The binder covered a mostly helical face of an Hpt domain-containing protein from an unclassified Hydrogenophaga. On this face, leucines and a methionine lay beside small residues such as glycine, serine and cysteine, with arginine, lysine and histidine nearby.

The target sequence: MNPTTLRPSSAEADTWPELPDIDTAAARQCCGDSLELFKRLLGLLQKNYGGWSEQWLLATSTGHASDKAALCASLHKLRGSAGLMGAYRLALVAGQVEQSLKEDQEQPQAAVQRVGDVLHSLLVQIGAWQASVQASGG

The starting design, a helical minibinder of 74 residues: SEESIDPEELKKIAEELKEFLKKHPDFEFFFEEYLKFLREESKENPSSPSEYVRKLARLLKAMKKYAEKYEESN

Co-folded model of the target and the binder:
């Protein structure tokens, strides 16, 4: 805490991104109003899931049953990560797809494509925002 | 001041985080990044230990709240 040399007041000077697929209020609460932490968690999401769709499309192309169990585990992890970040559409779709796979109601590659489309949209949104911040000198 | 850290409170929060992460390993890498951020913030802008503990408690509360939604939907 720095009461004597506070930077210009309040987070109003720092604009949180408007990402269609992130509930900013939830993300802000999780990050304790730290935009810097939010940026780091977005970067972590990109790092850990940027290649997720490609990885699983390749992995499921063989049709092995063990790939389905591993995919379900990955979807469970993605659902938790997305939900904590306020990415509720991605979390919802990941959970629905996980359940559909467990019930044999959806083919693994179709499942990966469905989740992957939502994930890709979010990753594009994050990348576009990061690029706009860099371009504005921010 | 009110910013001093209570060692017993820190120990209790650390134990709760450990138990939570055992039940919900999917949050582990977010927790690790959150800790990195807090350590780096402390180096550049030394905050009170109480502020550090409060941020950890806030994170734990958020993770527990979301995890309860998982359990209810299961």
């Amino acid at each position: 805490m720095n009461p004597t040399t506070l930077r210009p007041s309040s987070a109003e000077a720092d604009t949180w991104p408007e990402l269609p697929d992130i509930d900013t209020a939830a993300a802000r609460q999780c990050c304790g109003d730290s935009l810097e932490l939010f940026k780091r968690l977005l970067g972590l999401l990109q790092k850990n899931y940027g290649g997720w769709s490609e990885q699983w499309l390749l992995a499921t192309s063989t049709g092995h049953a063990s790939d389905k169990a591993a995919l379900c585990a990955s979807l469970h992890k993605l659902r938790g990560s997305a939900g904590l970040m306020g990415a509720y559409r991605l979390a919802l779709v990941a959970g629905q797809v996980e359940q559909s796979l467990k019930e044999d109601q959806e083919q693994p590659q179709a499942a990966v494509q469905r989740v992957g489309d939502v994930l890709h949209s979010l990753l594009v949104q994050i990348g576009a925002w990061q690029a706009s911040v860099q371009a504005s000198g921010g | 001041s009110e910013e001093s850290i209570d060692p017993e409170e820190l120990k209790k929060i650390a134990e709760e985080l450990k138990e939570f992460l055992k039940k919900h390993p999917d949050f582990e890498f977010f927790f690790e990044e959150y800790l990195k951020f807090l350590r780096e913030e402390s180096k550049e802008n030394p905050s009170s230990p109480s502020e550090y503990v409060r941020k950890l408690a806030r994170l734990l509360k958020a993770m527990k709240k979301y995890a309860e939604k998982y359990e209810e939907s299961n």

All structures and binding effects described here came from computation, not experiment. Each candidate was made from the best design so far, called the parent, and compared with it. The first parent was the starting design, which could not be placed on the target with confidence.

In comparison to the parent, the candidate carrying F29M showed a gain in predicted affinity. The new methionine, in the binder's second helix, rested against target N48. A flexible side chain may have fitted there more easily than a rigid ring, although the start offered no reliable contacts for comparison. F29M was carried forward.

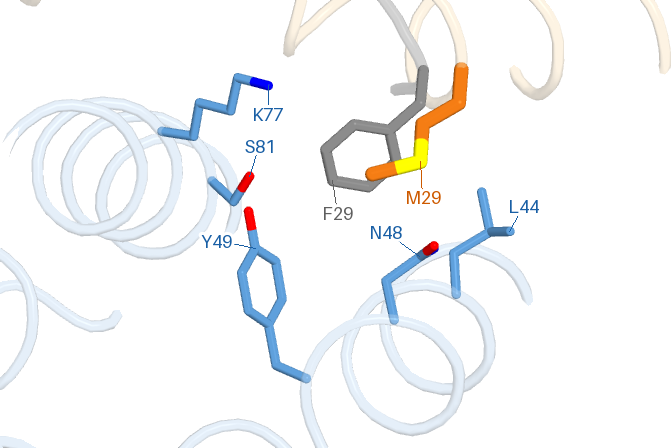
F29M is shown near target L44, N48 and Y49, with the old side chain in gray, the new one in orange and target residues in blue. Here and below, any dashes link polar atoms that lie close in one sampled model; only those that persist from model to model count as bonds in the text.

Y34F/R54H/L59F was evaluated for its effect on binding, and the prediction was favorable. In the second helix, binder Y34 had hydrogen-bonded to the backbone of target C30 and touched C30, L37 and L41; F34 kept only L37. In the third helix, binder L59 had merely grazed target C31, G32 and L37, whereas F59 settled against C30 and L41. Binder position 54 made no lasting contact either way. The larger ring at 59 plausibly took over the nonpolar surface that Y34 gave up, but no edit was tested alone. All three entered the parent.

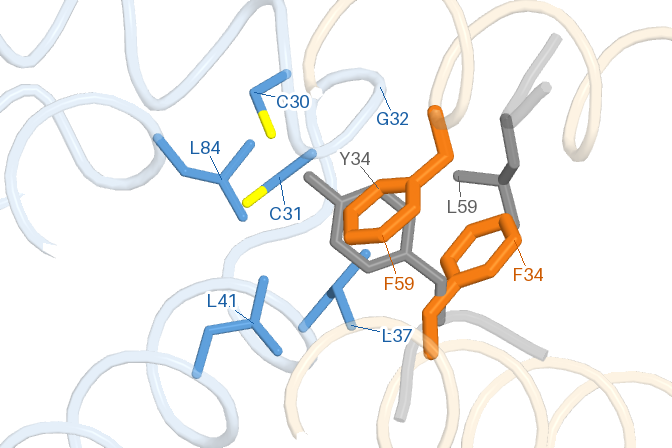
Y34F and L59F are shown with target C30, L37 and L41.

When it came to F27K/E33S/E40F/F59A, predicted binding got much worse, and the candidate could no longer be placed reliably. In the parent, binder F27 had covered target G80 and L84, and F59 had covered C30 and L41. Binder E33 and E40 had both formed salt bridges with target R40, and E33 also lay along L41 and L44. Nonpolar packing and charge pairing were removed together, so their shares of the loss could not be separated. The parent was retained.

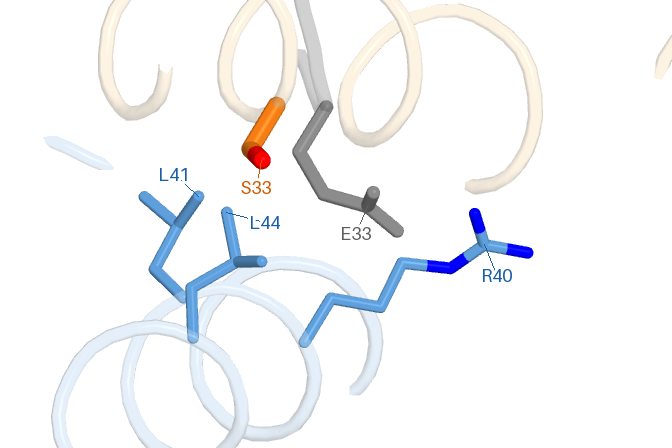
E33S is shown with target R40, L41 and L44, the candidate laid onto the parent's pose.

Relative to the parent, the candidate with A62V lost predicted affinity. Alanine and valine at this third-helix position both touched target C30, but binder F59 lost its contact with target L41. The branched valine may have shifted the local fit in this background. The candidate was set aside.

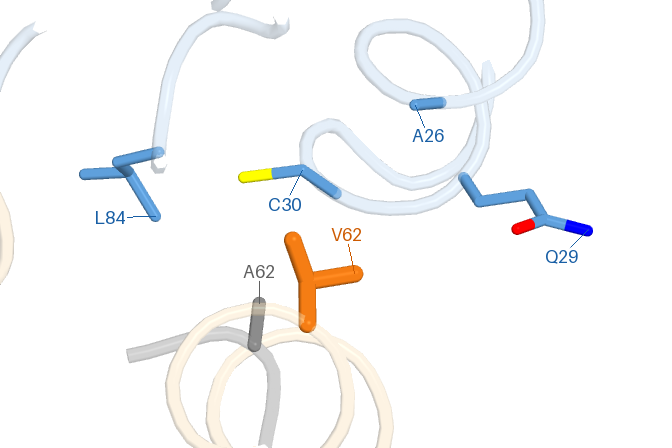
A62V is shown with target A26, Q29, C30 and L84.

For D26H/A62V, the computed effect on binding was favorable. Binder H26, in the second helix, leaned on target K77 as the aspartate had, and V62 still met target C30. Elsewhere, binder Y70 gained contacts with target G83 and A91. Since valine alone had done worse, D26H made the difference in this pairing. Charge did not explain it, because aspartate would ordinarily suit a neighboring lysine; a small change in how the binder sat seemed more likely. Both edits were kept.

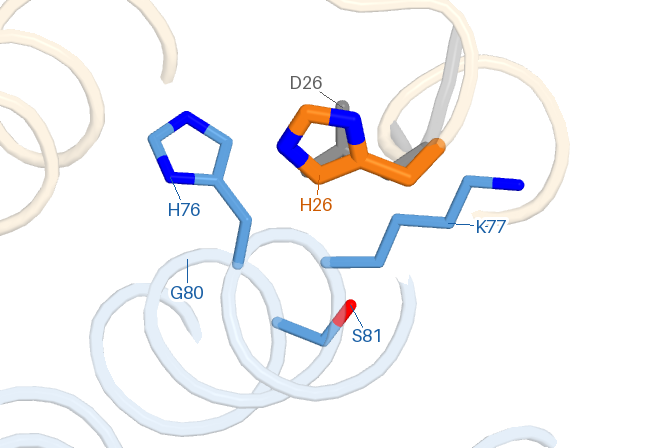
D26H is shown with target H76, K77, G80 and S81.

With K55I, predicted binding became much worse. Neither side chain at this third-helix position held a steady contact with the target, and binder Y66 even gained packing and a hydrogen bond with target Y88. The contacts did not account for the loss. The parent stayed as it was.

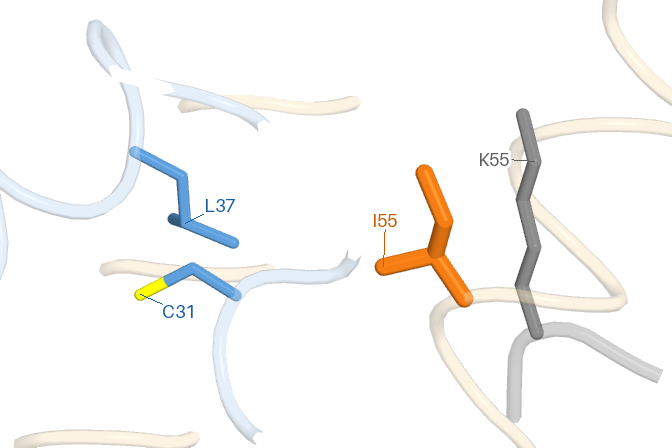
K55I is shown with target C31 and L37.

Compared with the parent, the candidate carrying H26Q/F30I/F59L/S73P showed a loss of predicted affinity. Binder F30, in the second helix, had spanned target L41, L44, S81, L84 and M85, and isoleucine no longer reached L44. Binder L59 gave up target L41 and only brushed C30. In a binder loop, P73 lost serine's faint touch on target R79, while Y70 left target G83 and A91.

There were gains too. Binder Q26 added target H76, G80 and a backbone hydrogen bond with S81 to its K77 contact, and binder R58 met target G32 and formed a salt bridge with D33. These apparently could not offset the thinner nonpolar packing, and none of the edits was kept.

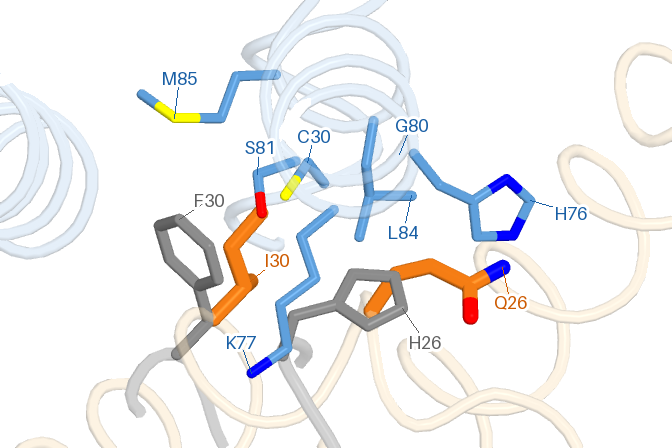
F30I and H26Q are shown with target H76, K77, S81, L84 and M85.

F30E/K36E/F37H/K65H was assessed next, and the prediction was strongly unfavorable. Binder E30 hydrogen-bonded to target S81 but lost M85 and placed a carboxylate among leucines, where shedding water is costly. Binder H37 kept phenylalanine's contacts with target E36, L37 and R40 and hydrogen-bonded to S34. Binder K36E removed a positive charge from beside target R40, yet the salt bridge from binder E40 to that arginine disappeared. Binder H65 lost a light touch on target Q29, and F59 left target L41. The buried charge was a likely cause, though it was not isolated. The parent was retained.

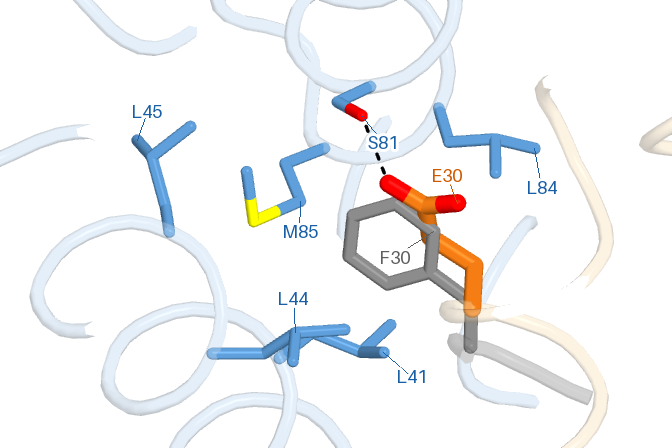
F30E is shown with target L41, L44, S81, L84 and M85.

As for A14T/F31A, modelled binding got much worse. These positions, in the binder's first and second helices, had no lasting target contact before or after, so the interface offered no explanation. Losing a large ring or adding a branched threonine may have disturbed the binder's own fold. Both edits were dropped.

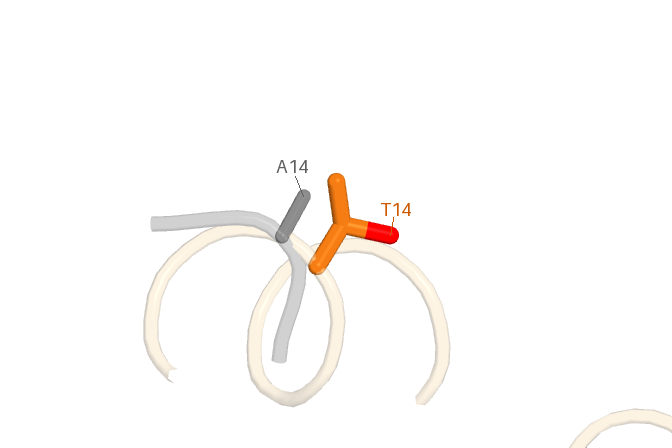
A14T is shown, with no target residue close enough to be drawn.

Against the parent, the candidate carrying F27L/R58S/E68R/S73P gained predicted affinity. Binder F27 had lain against target G80 and L84, whereas leucine only skimmed G80 and S81. Binder S58 gave up arginine's slight contacts with target Q29 through G32, P73 gave up serine's with target R79, and position 68 stayed clear of the target. The contacts thus thinned and did not explain the gain, which could not be assigned to one edit. This candidate became the parent.

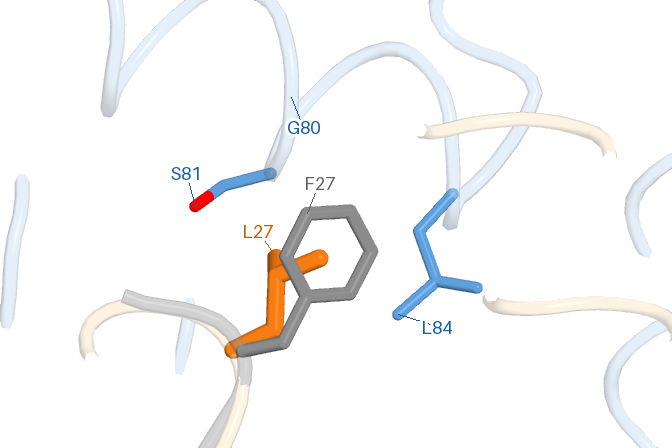
F27L is shown with target G80, S81 and L84.

F30I was evaluated alone, and its predicted effect on binding was strongly unfavorable. Isoleucine kept target S81 and L84 but lost L41, L44 and M85, and binder F59 also came away from L41. Being nonpolar was evidently not enough here: the broad ring appeared to bridge the patch in a way that a shorter, branched side chain could not. Phenylalanine stayed.

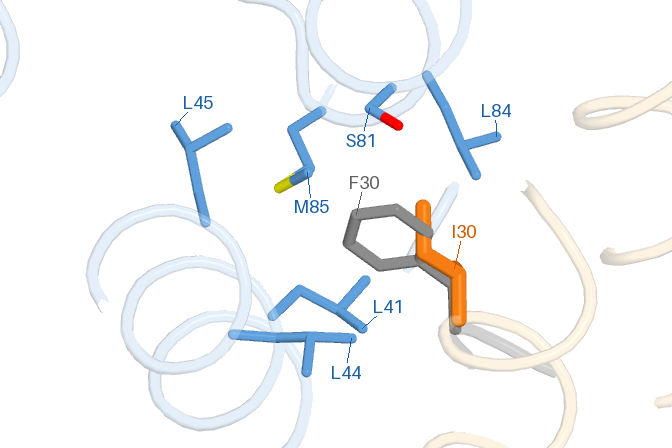
F30I is shown with target L41, L44, S81, L84 and M85.

When it came to E44A, predicted binding stayed about where it was. Neither glutamate nor alanine at this second-helix position engaged the target steadily, consistent with a side chain that contributed little. The edit was not carried forward.

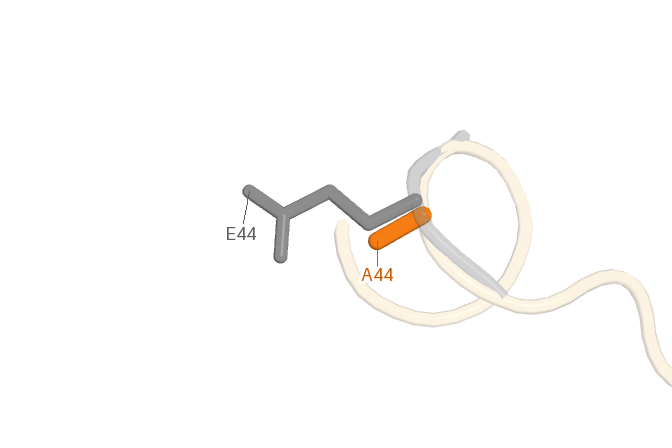
E44A is shown, with no target residue close enough to be drawn.

In comparison to the parent, the candidate with K18E/F30I/K55I showed a large loss of predicted affinity, and its placement became uncertain. Binder K18, in the first helix, and K55 had made no steady target contact, while F30 had covered the leucine patch. F30I and K55I had each done poorly alone, so the result said little about K18E. The parent was unchanged.

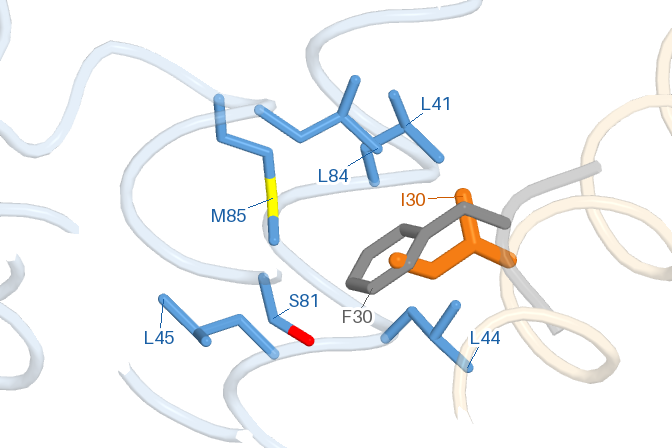
F30I is shown with target L41, L44, L45, L84 and M85.

K55I was evaluated on the current parent, and the prediction was unfavorable. Position 55 again held no lasting target contact. Binder K36 no longer sat close to target R40, which should have eased repulsion, so the contacts again left the loss unexplained. Lysine, which is more soluble and favors helices more than isoleucine does, may have served the binder itself, and it was kept.

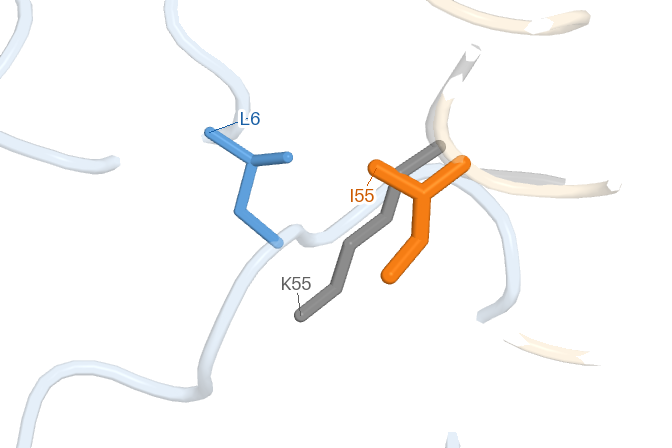
K55I is shown with target L6.

With F34H, computed binding got much worse. Histidine still touched target L37, but binder F59 lost target L41, binder E71 lost its packing against target H76, and binder K36 moved away from target R40. The smaller, more polar ring may have supported the neighboring packing less well and let the binder shift. F34 was retained.

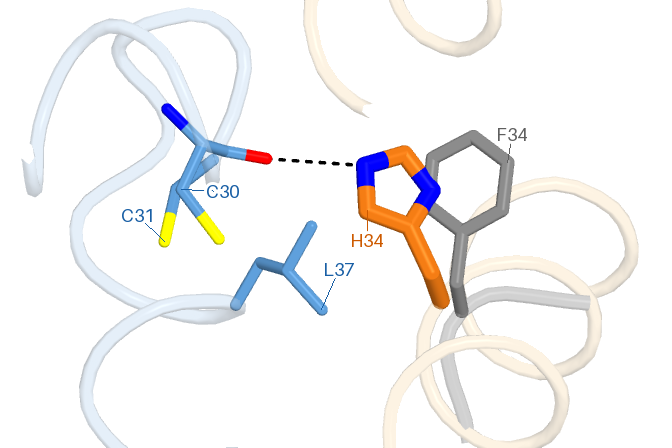
F34H is shown with target C30, C31 and L37.

Relative to the parent, the candidate carrying F59I/V62S/E71I lost much predicted affinity. Binder I59 touched target G32 in place of C30 and L41. Binder S62 kept valine's contacts with target Q29 and C30 and added a hydrogen bond to the Q29 backbone. Binder E71, in the third helix, had hydrogen-bonded to target H76 and lain against H76 and G80; isoleucine made only a backbone hydrogen bond with R79. Elsewhere, binder L27 and Y66 gained packing on target S81 and C30, respectively, and binder K36 left target R40. Losing the ring at 59 and the polar partner of target H76 could both have mattered. The candidate was set aside.

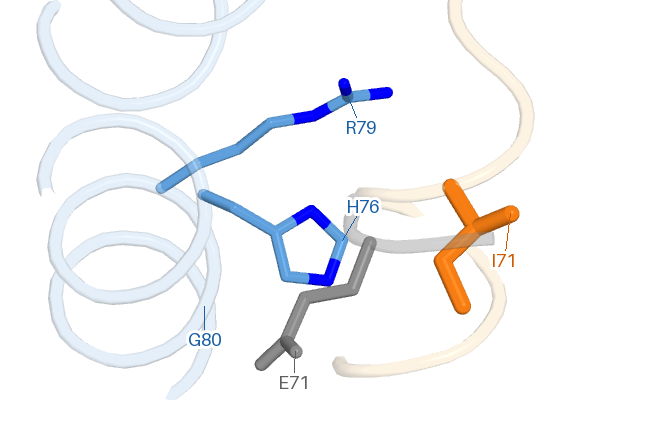
E71I is shown with target H76, R79 and G80.

The best design overall carried D26H/F27L/F29M/Y34F/R54H/R58S/L59F/A62V/E68R/S73P. It was predicted to bind far better than the start, and its modelled interface was confident.

The final sequence: SEESIDPEELKKIAEELKEFLKKHPHLEMFFEEFLKFLREESKENPSSPSEYVHKLASFLKVMKKYARKYEEPN

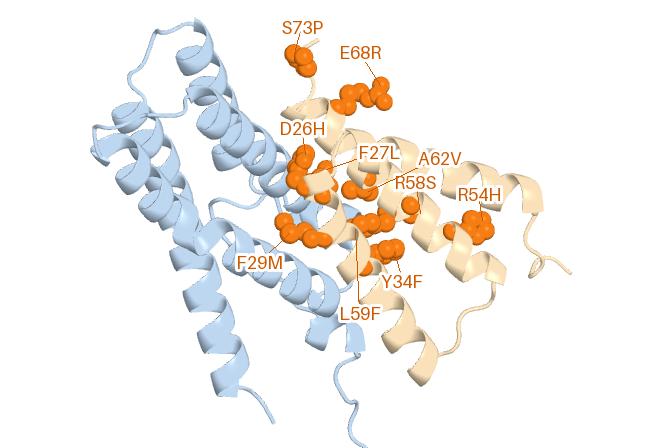
The whole final complex is shown with the target in pale blue, the binder in pale orange and the side chains that differ from the start as orange spheres.

For this target, the predictions favored broad nonpolar side chains at the center of the interface. The clearest case was binder F30, across target L41, L44, S81, L84 and M85. Beside it, binder F59 covered target C30 and L41, F34 and F37 met target L37, and M63 met target L84. Every candidate that lost the contact between binder position 59 and target L41 fared worse.

Around that center, the favored design placed binder M29 on target L44 and N48, and paired binder H26 on target K77 with V62 on target Q29 and C30. Binder Y66 and Y70 lay over the small target residues A26, G83 and A91. Polar side chains met the rim: binder E33 and E40 formed salt bridges with target R40, and binder E71 and K65 hydrogen-bonded to target H76 and Q29, respectively, although none of these was tested alone.

The predictions argued against smaller or charged residues at binder position 30, smaller ones at 59, histidine at 34 and isoleucine at 55. Added hydrogen bonds did not rescue candidates that gave up central packing, and residues without target contacts were not necessarily safe to change.